# An antibody Fv against the helical face of an Hpt domain

Target, an Hpt domain-containing protein from Lachnospiraceae: MDFLEAMQKIVPDVNRTLCRFSGNQKLWERFVKKFGDDPSYSDLGKAVEENDEEGIERMAHTLKGVAANMGFDPLSEACAKLVSAVRSKKTEEYAEDWTVIQEQHGKIMDVIKDL

Starting Fv: VH: QVQLPESGPRLVKPSETLSLTCSVSGESISKGLKWWTWIRQHPGKGLEWIGNIFLKSTTNYSPSLKTRLTISIDTSKNQFYLRLNSATAADTAVYYCARVGYGRDRESGHTILKAVWGQGTTVTVSS VL: DIVMTQSPLSLPVTPGEPASISCRSSQSLVYSDVVNLLDWYLQKPGQSPQLLIYLASNRASGVPDRFSGSGSGTYFTLKISRVEAEDVGVYYCMQRRSSSRTFGQGTKVEIK

Co-folded model of the target and the binder:
């Protein structure tokens, strides 16, 4: 599967993201493949499992940034919602936001495993 | 399977504290995003939400009971508790504990809401 | 508190008939523009309540497809396409939009 064809499935604005990498598609591809090994998602999952509210905020914020850099805007936006919910103590929203994060991360992982 | 038996005195005298324990088996009370919840049902009436505890420490209480109500958790015993101070006859009800939270459905693999209720315990507040 | 109002409060049915129960909230239950934090429970005679529908329209595990939920914002409906004898009991809507949850009054479904 062509890299840009794969990114069209999971990156809403391929051109803007490519510009972020100075037009260097091979550089972007290298970071996307490394995203599969990024610990932010698993660390967020651990914080959720341990009921660590501070950890949830920190790891969601980290994953937000990593996802945004890769052009994974739906995942980054879902993480931002969870960060906001934690900061405002809206505990009823944590579960909904975490569910969206899991779904978006799964879609990304399914695509990048084919690369 | 997850089970949530309620326990505590069935008879409480007016002005005393109504205290109940929910013992959780089949899953850890300290894992995941779960609302550990108390609900009651007065004789012949509908369900009344009392409160919950979330992430070990965040409590939410019904405004009508808030001044008398404490919900707490002991993760080492896998239990959570209801304390309702200054009981009156109006507190006579069936008390349920419940666990509400998201998890994976084994058949579909999708995330679903799971709600498990205890069997309920009747508490009578009377002289 | 968000007030939840159910209608009807009593619903006698003949087996095989459809049934419809409505639930109205005093405030919008929408989160994130698409999700409605509204669940439906059934309490069968002599039993603890059980979850039927979550997020307005999703069937809980093991719930038959004759049960469906719909609605958004402040108005929600639970439908049973063909009532069976095992469906008798009291149906409650409950909102999770507020940290202080509230139930509707309940709708008693019973065989005529």
């Amino acid at each position: 599967m062509d890299f840009l064809e794969a990114m069209q499935k999971i990156v809403p604005d391929v051109n803007r993201t490519l510009c972020r990498f100075s037009g260097n598609q091979k550089l972007w591809e290298r970071f996307v493949k490394k995203f599969g090994d990024d610990p932010s998602y698993s660390d967020l999952g651990k914080a959720v499992e341990e009921n660590d509210e501070e950890g949830i905020e920190r790891m969601a914020h980290t994953l937000k940034g990593v996802a945004a850099n890769m052009g994974f805007d739906p995942l980054s936006e879902a993480c931002a919602k969870l960060v906001s919910a934690v900061r405002s103590k809206k505990t009823e929203e944590y579960a909904e936001d975490w569910t969206v994060i899991q779904e978006q991360h799964g879609k990304i992982m399914d695509v990048i495993k084919d690369l | 399977q997850v089970q949530l038996p309620e326990s505590g005195p069935r008879l409480v005298k007016p002005s005393e504290t109504l205290s109940l324990t929910c013992s959780v088996s089949g899953e850890s009370i300290s894992k995941g995003l779960k609302w550990w919840t108390w609900i009651r049902q007065h004789p012949g009436k509908g369900l009344e939400w009392i409160g919950n505890i979330f992430l070990k420490s965040t409590t939410n209480y019904s405004p009508s009971l808030k001044t008398r109500l404490t919900i707490s958790i002991d993760t080492s015993k896998n239990q959570f508790y209801l304390r309702l101070n200054s009981a009156t006859a109006a507190d006579t009800a069936v008390y349920y504990c419940a666990r509400v939270g998201y998890g994976r459905d084994r058949e579909s693999g999708h995330t679903i809401l799971k709600a498990v209720w205890g069997q309920g315990t009747t508490v009578t507040v009377s002289s | 508190d968000i007030v939840m109002t159910q209608s009807p409060l009593s619903l006698p049915v003949t087996p095989g008939e459809p049934a419809s129960i409505s639930c109205r909230s005093s405030q919008s239950l929408v989160y994130s523009d698409v999700v409605n934090l509204l669940d439906w429970y059934l309490q069968k005679p002599g039993q603890s309540p059980q979850l039927l529908i979550y997020l307005a329209s999703n069937r809980a595990s093991g719930v038959p497809d004759r049960f469906s939920g719909s609605g958004s914002g402040t108005y929600f409906t639970l439908k049973i396409s063909r009532v069976e004898a095992e469906d008798v009991g009291v149906y409650y809507c409950m909102q999770r939009r507020s940290s202080s949850r509230t139930f509707g009054q309940g709708t008693k479904v019973e065989i005529k």

The site lay mostly on helices, around target residues 41–51 and 91–106. In the starting model, the heavy chain covered a largely nonpolar patch at target V48, Y94 and A95, while the light chain faced the target's acidic E93, E96 and D97. Numbering is sequential along each chain and follows no antibody scheme.

All structures and binding outcomes here were computed by structure prediction, and none was measured. Each step made one mutation in the current lead and was judged against that lead.

## CDR-H3 and CDR-L1 along the target helix

The first step was heavy-chain T111P, at a CDR-H3 threonine that had no consistent contact with the target. Predicted affinity increased, and the variant became the current lead. The proline rested against target T99 and Q102. Its ring offers a compact nonpolar surface and restricts the backbone, so it may have both added packing and steadied the loop.

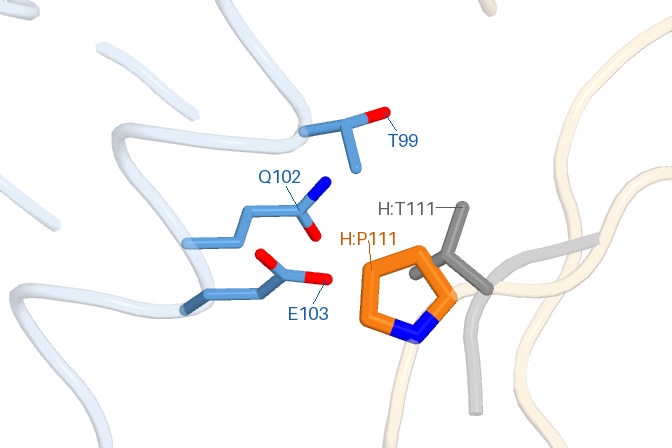
Heavy-chain T111P, with the old side chain in gray, the new one in orange, and target T99, Q102 and E103 in blue. Throughout, dashed lines are the polar contacts of just the one model drawn; the text follows the consensus of the predictions, so the two can differ.

Light-chain S32R replaced a CDR-L1 serine that only grazed target K81. It ranked better and was kept. The arginine formed salt bridges with target E93 and D97 and lay against V100 and K81, despite the lysine's like charge. The pose also shifted, rearranging heavy-chain contacts. Charge pairing was a plausible contributor, but its effect could not be separated from that movement or from the removal of serine.

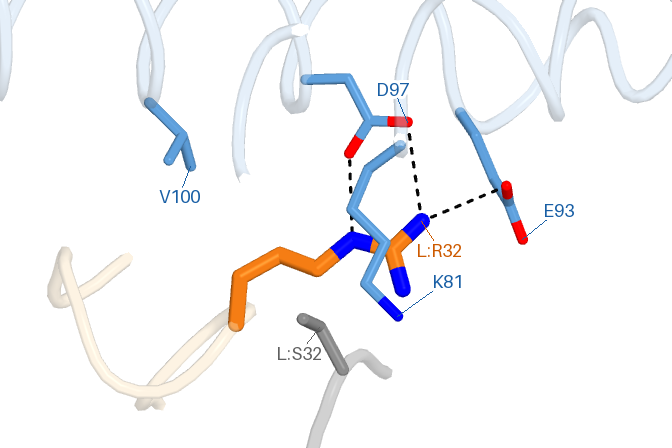
Light-chain S32R beside target K81, E93, D97 and V100.

Heavy-chain G103Y put a ring on a CDR-H3 glycine whose backbone hydrogen-bonded to target Q102. The ranking hardly moved, so glycine stayed. The backbone bond survived and the tyrosine found no partner, suggesting that this position worked through its main chain.

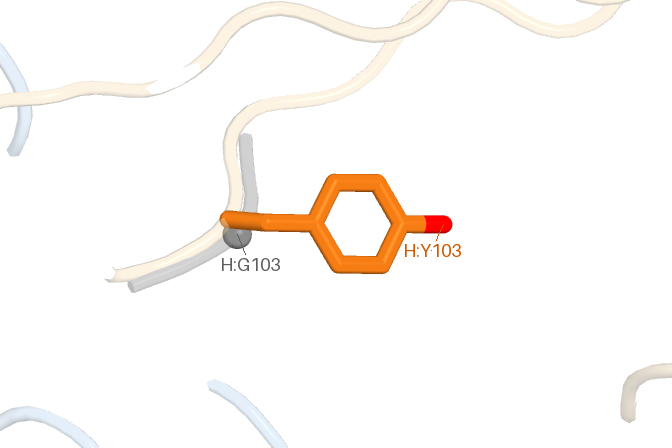
Heavy-chain G103Y, with no target residue near enough to be drawn.

Next, heavy-chain P111Q replaced the proline, which by then lay against target Q102 and E103. Predicted affinity decreased sharply, and proline was retained. Glutamine hydrogen-bonded to target E49 and touched W98 and Q102, but the backbone bonds from heavy-chain G103 to target Q102 and from heavy-chain G109 to target Y41 disappeared. With both threonine and glutamine ranking below proline, loop shape probably mattered more here than a polar side chain.

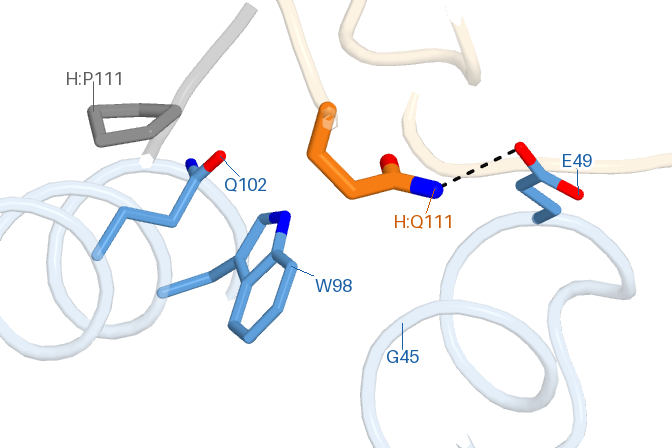
Heavy-chain P111Q near target G45, E49, W98 and Q102, with the old binder overlaid on the new pose.

## CDR-H1 and the light chain around target A95 and E96

Heavy-chain W35Y changed a CDR-H1 tryptophan that leaned on target A95 and E96. The mutation was computed to be favorable and was carried forward. Tyrosine touched only target A95, and heavy-chain H110 lost a hydrogen bond to the backbone of target G106. The smaller ring may have fitted more easily, but the contacts did not explain the gain.

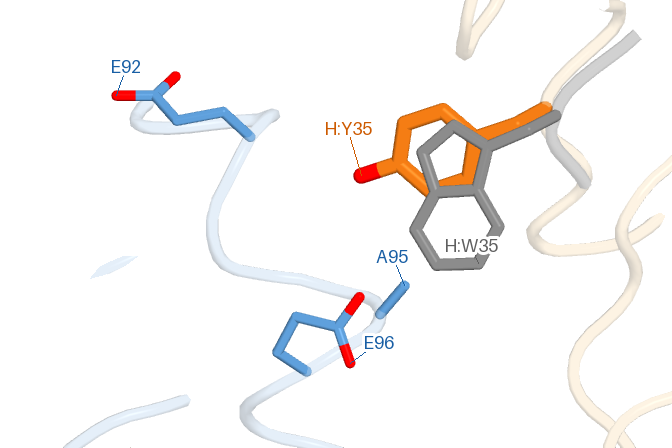
Heavy-chain W35Y with target E92, A95 and E96.

Light-chain Y31T exchanged a tyrosine that lay across target E96, D97 and V100 and hydrogen-bonded to D97. The variant ranked far worse and was dropped. Its pose was too uncertain for new contacts to be assigned. Threonine has a hydroxyl too, but presumably lacked the reach and broad surface that let tyrosine pack and bond at once.

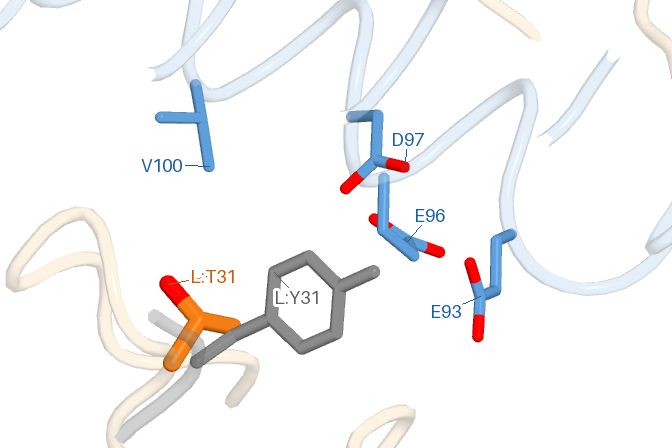
Light-chain Y31T, overlaid on the earlier design's pose, with target E93, E96, D97 and V100.

Heavy-chain L33I altered the leucine nestled among target V48, Y94, A95 and W98. Predicted affinity was essentially unchanged, and leucine remained. Isoleucine still reached target V48, A95 and W98, though not Y94, and a salt bridge from heavy-chain K31 to target E50 was lost. The patch seemed to accept either branching pattern in a nonpolar residue of this size.

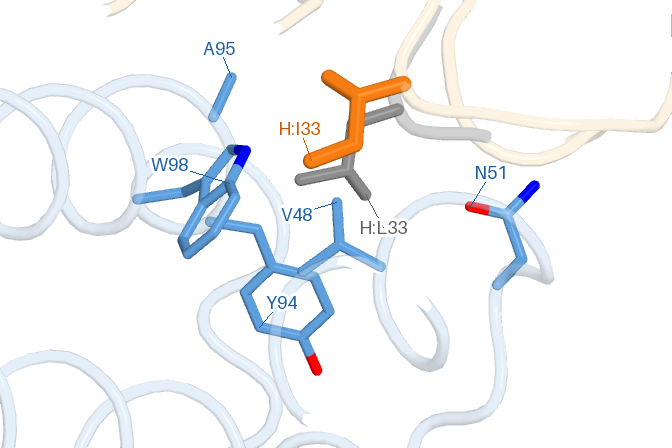
Heavy-chain L33I among target V48, N51, Y94, A95 and W98.

Light-chain R32G removed the side chain that paired with target E93 and D97 and touched K81 and V100. The two designs ranked about level, so the current lead kept arginine. Glycine merely brushed target V100, while light-chain Y31 gained a hydrogen bond to target K81. That bond and relief from charge repulsion may have offset the lost salt bridges. Although arginine had outranked serine, its charge was evidently dispensable in this background.

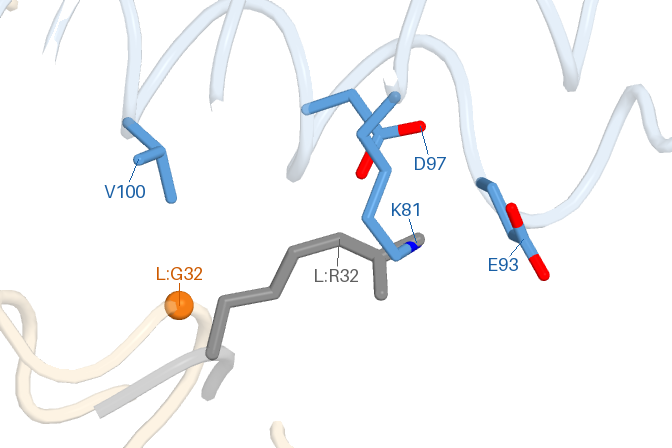
Light-chain R32G with target K81, E93, D97 and V100.

In CDR-L3, light-chain R96Y replaced an arginine that formed a salt bridge with target E96. The result was inferior by the score and was set aside. Tyrosine made only glancing contact with that glutamate, and heavy-chain Y102 came away from target A95. This charge pair appeared to matter, and a neutral ring did not stand in for it.

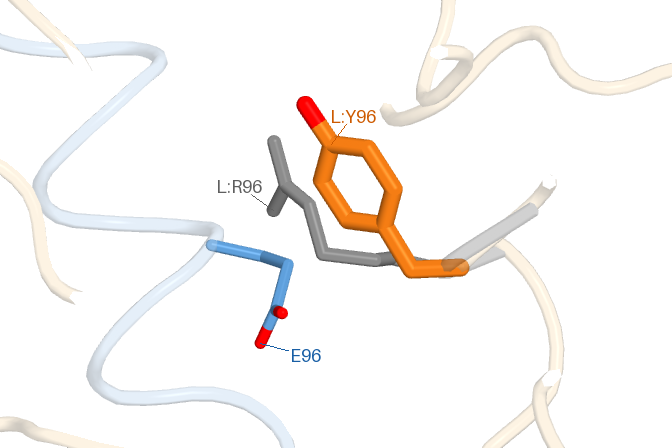
Light-chain R96Y opposite target E96.

## CDR-L2 and the middle of the site

Light-chain N58Y changed a CDR-L2 asparagine that had no lasting contact with the target. Predicted affinity increased, making this the current lead. The tyrosine lay against target E103 and hydrogen-bonded to it. Elsewhere, light-chain V35 met target T99, and the heavy-chain G103 backbone bonded to target W98. The longer side chain probably spanned a gap that asparagine could not, extending the interface.

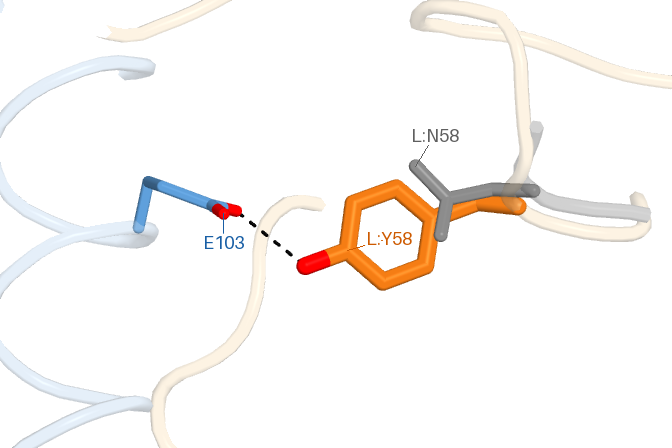
Light-chain N58Y beside target E103.

Heavy-chain Y102V shortened a CDR-H3 residue that touched target A95 and E96 and hydrogen-bonded to E96. It was computed to be neutral and was not adopted. Valine sat against target A95 and W98, while heavy-chain Y35 picked up contact with target A95 and a hydrogen bond to E96. The neighboring tyrosine may thus have covered for the missing one.

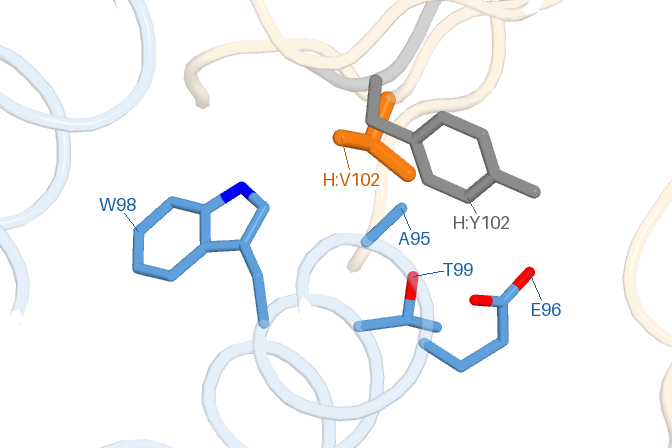
Heavy-chain Y102V with target A95, E96, W98 and T99.

Heavy-chain Y102D put an acid in place of that same tyrosine beside target A95 and E96. Again the ranking held steady, and tyrosine stayed. Aspartate hydrogen-bonded to target W98. Heavy-chain G103 lost its backbone bonds to target W98 and Q102, while heavy-chain S30 and G32 gained backbone bonds to target N51. These exchanges may have balanced, leaving even a negative charge tolerated near the acidic patch.

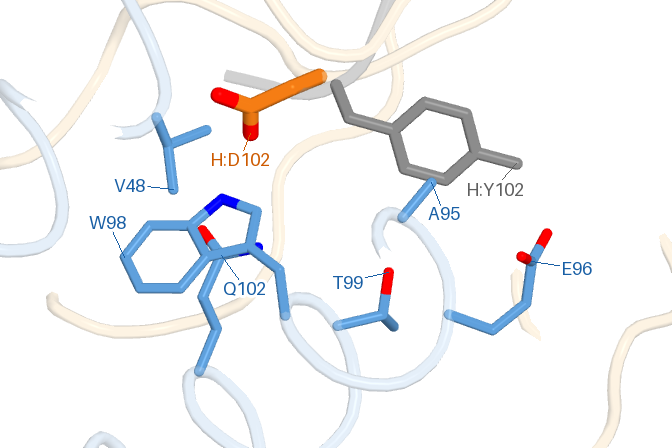
Heavy-chain Y102D with target V48, A95, E96, W98, T99 and Q102.

Light-chain V35K introduced a positive charge at a CDR-L1 valine seated against target T99 and E103. Predicted affinity decreased steeply, and valine was retained. Lysine made a salt bridge with target E96 and hydrogen-bonded to its backbone and to T99. However, the pose moved, breaking the bonds from heavy-chain T58 to target T91 and from heavy-chain G103 to target W98. Accommodating the long, charged side chain likely cost more than its new bonds returned.

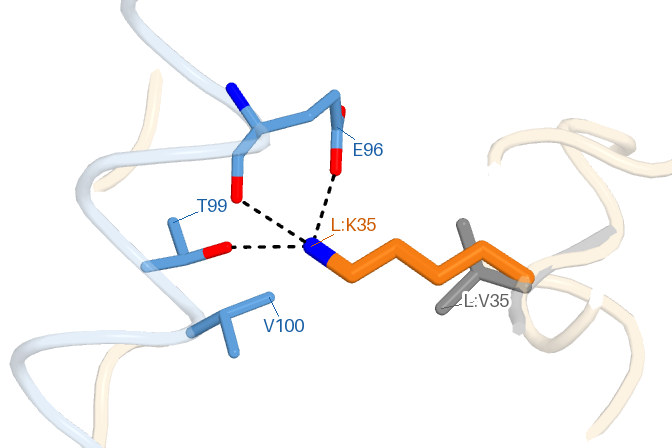
Light-chain V35K near target E96, T99 and V100, with the old binder overlaid on the new pose.

## The heavy-chain rim

Heavy-chain G109Y enlarged a CDR-H3 glycine that skimmed target Y41, Q102, H105 and G106. The variant was comparable by the score and was not kept. The ring reached target H105 and M109, but heavy-chain F54 left target Y94 and A95, and light-chain V35 left target T99. New packing at one edge seemed to be paid for elsewhere.

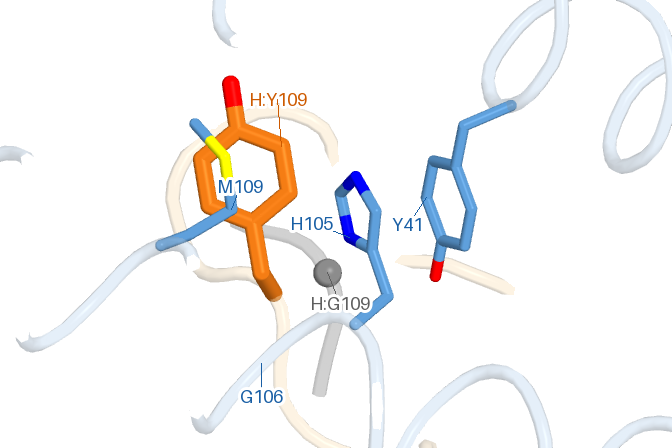
Heavy-chain G109Y with target Y41, H105, G106 and M109.

Heavy-chain G32F changed a CDR-H1 glycine that shared a main-chain hydrogen bond with target E49. This was computed to be unfavorable, so glycine remained. Phenylalanine contacted target V48, N51, I56 and Y94, and its backbone bonded to N51 instead. Meanwhile, heavy-chain K31 lost its salt bridge to target E50, and heavy-chain F54 parted from target Y94 and A95. The bulk may have disturbed a close approach of the loop that glycine allowed.

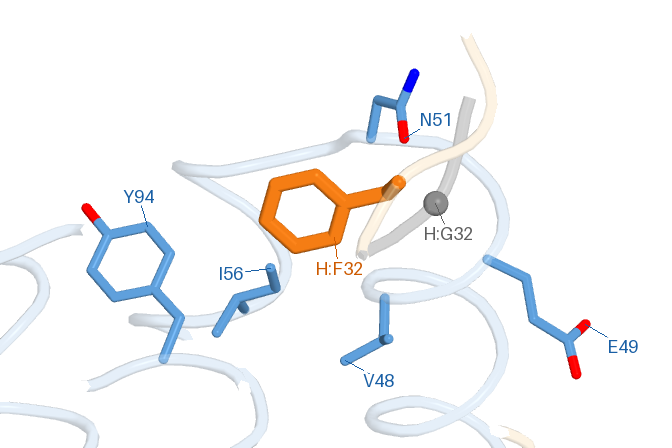
Heavy-chain G32F among target V48, E49, N51, I56 and Y94.

Heavy-chain F54M replaced the CDR-H2 ring that covered target T91, Y94 and A95. Predicted affinity stayed about the same, and phenylalanine was left in place. Methionine scarcely reached target A95, and heavy-chain L55 lost its packing against target T91 and Y94, while heavy-chain S57 gained a hydrogen bond to target T91. The contacts did not fully explain why so much packing could go at so little cost.

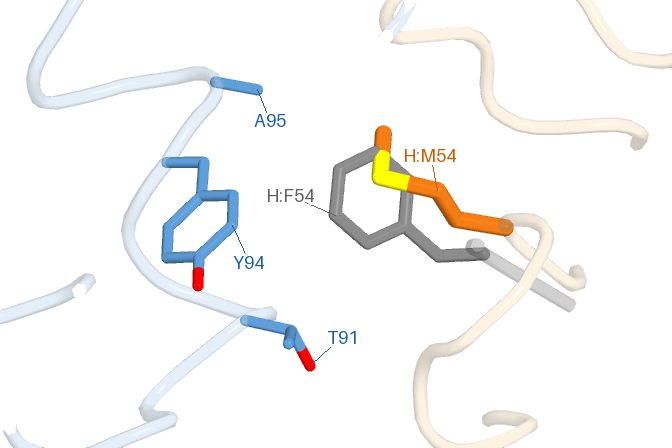
Heavy-chain F54M beside target T91, Y94 and A95.

## The whole interface

The best design combined heavy-chain W35Y and T111P with light-chain S32R and N58Y. It ranked far better than the starting Fv, and its interface was predicted with confidence.

Final Fv: VH: QVQLPESGPRLVKPSETLSLTCSVSGESISKGLKYWTWIRQHPGKGLEWIGNIFLKSTTNYSPSLKTRLTISIDTSKNQFYLRLNSATAADTAVYYCARVGYGRDRESGHPILKAVWGQGTTVTVSS VL: DIVMTQSPLSLPVTPGEPASISCRSSQSLVYRDVVNLLDWYLQKPGQSPQLLIYLASYRASGVPDRFSGSGSGTYFTLKISRVEAEDVGVYYCMQRRSSSRTFGQGTKVEIK

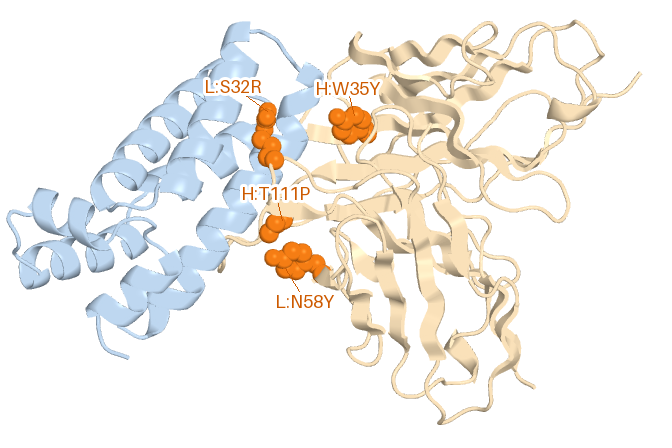
The final complex, with the target in pale blue, the Fv in pale orange, and side chains that differ from the start as orange spheres.

The predictions favored a binder that followed the target helix from E93 to E103. At the acidic patch, they preferred a tyrosine at light-chain 31 for packing and hydrogen bonding, and a positive arginine at light-chain 96 opposite target E96. Around target T99, Q102 and E103, they favored a rigid proline at heavy-chain 111, a compact nonpolar valine at light-chain 35 and a long-reaching tyrosine at light-chain 58. In CDR-H1, they preferred glycine at heavy-chain 32 and tyrosine over tryptophan at heavy-chain 35, while leucine or isoleucine at heavy-chain 33 covered the nonpolar patch.

Light-chain 32 and heavy-chain 54, 102, 103 and 109 had more latitude, even where their contacts looked substantial. The changes the predictions argued against were shrinking light-chain Y31, swapping light-chain R96 for a neutral ring, adding bulk at heavy-chain G32, and putting long polar side chains at light-chain 35 or heavy-chain 111. At those last three positions, new local contacts came with losses elsewhere and lower predicted affinity, so the favored side chains seemed to be those that fitted while leaving the surrounding loops seated.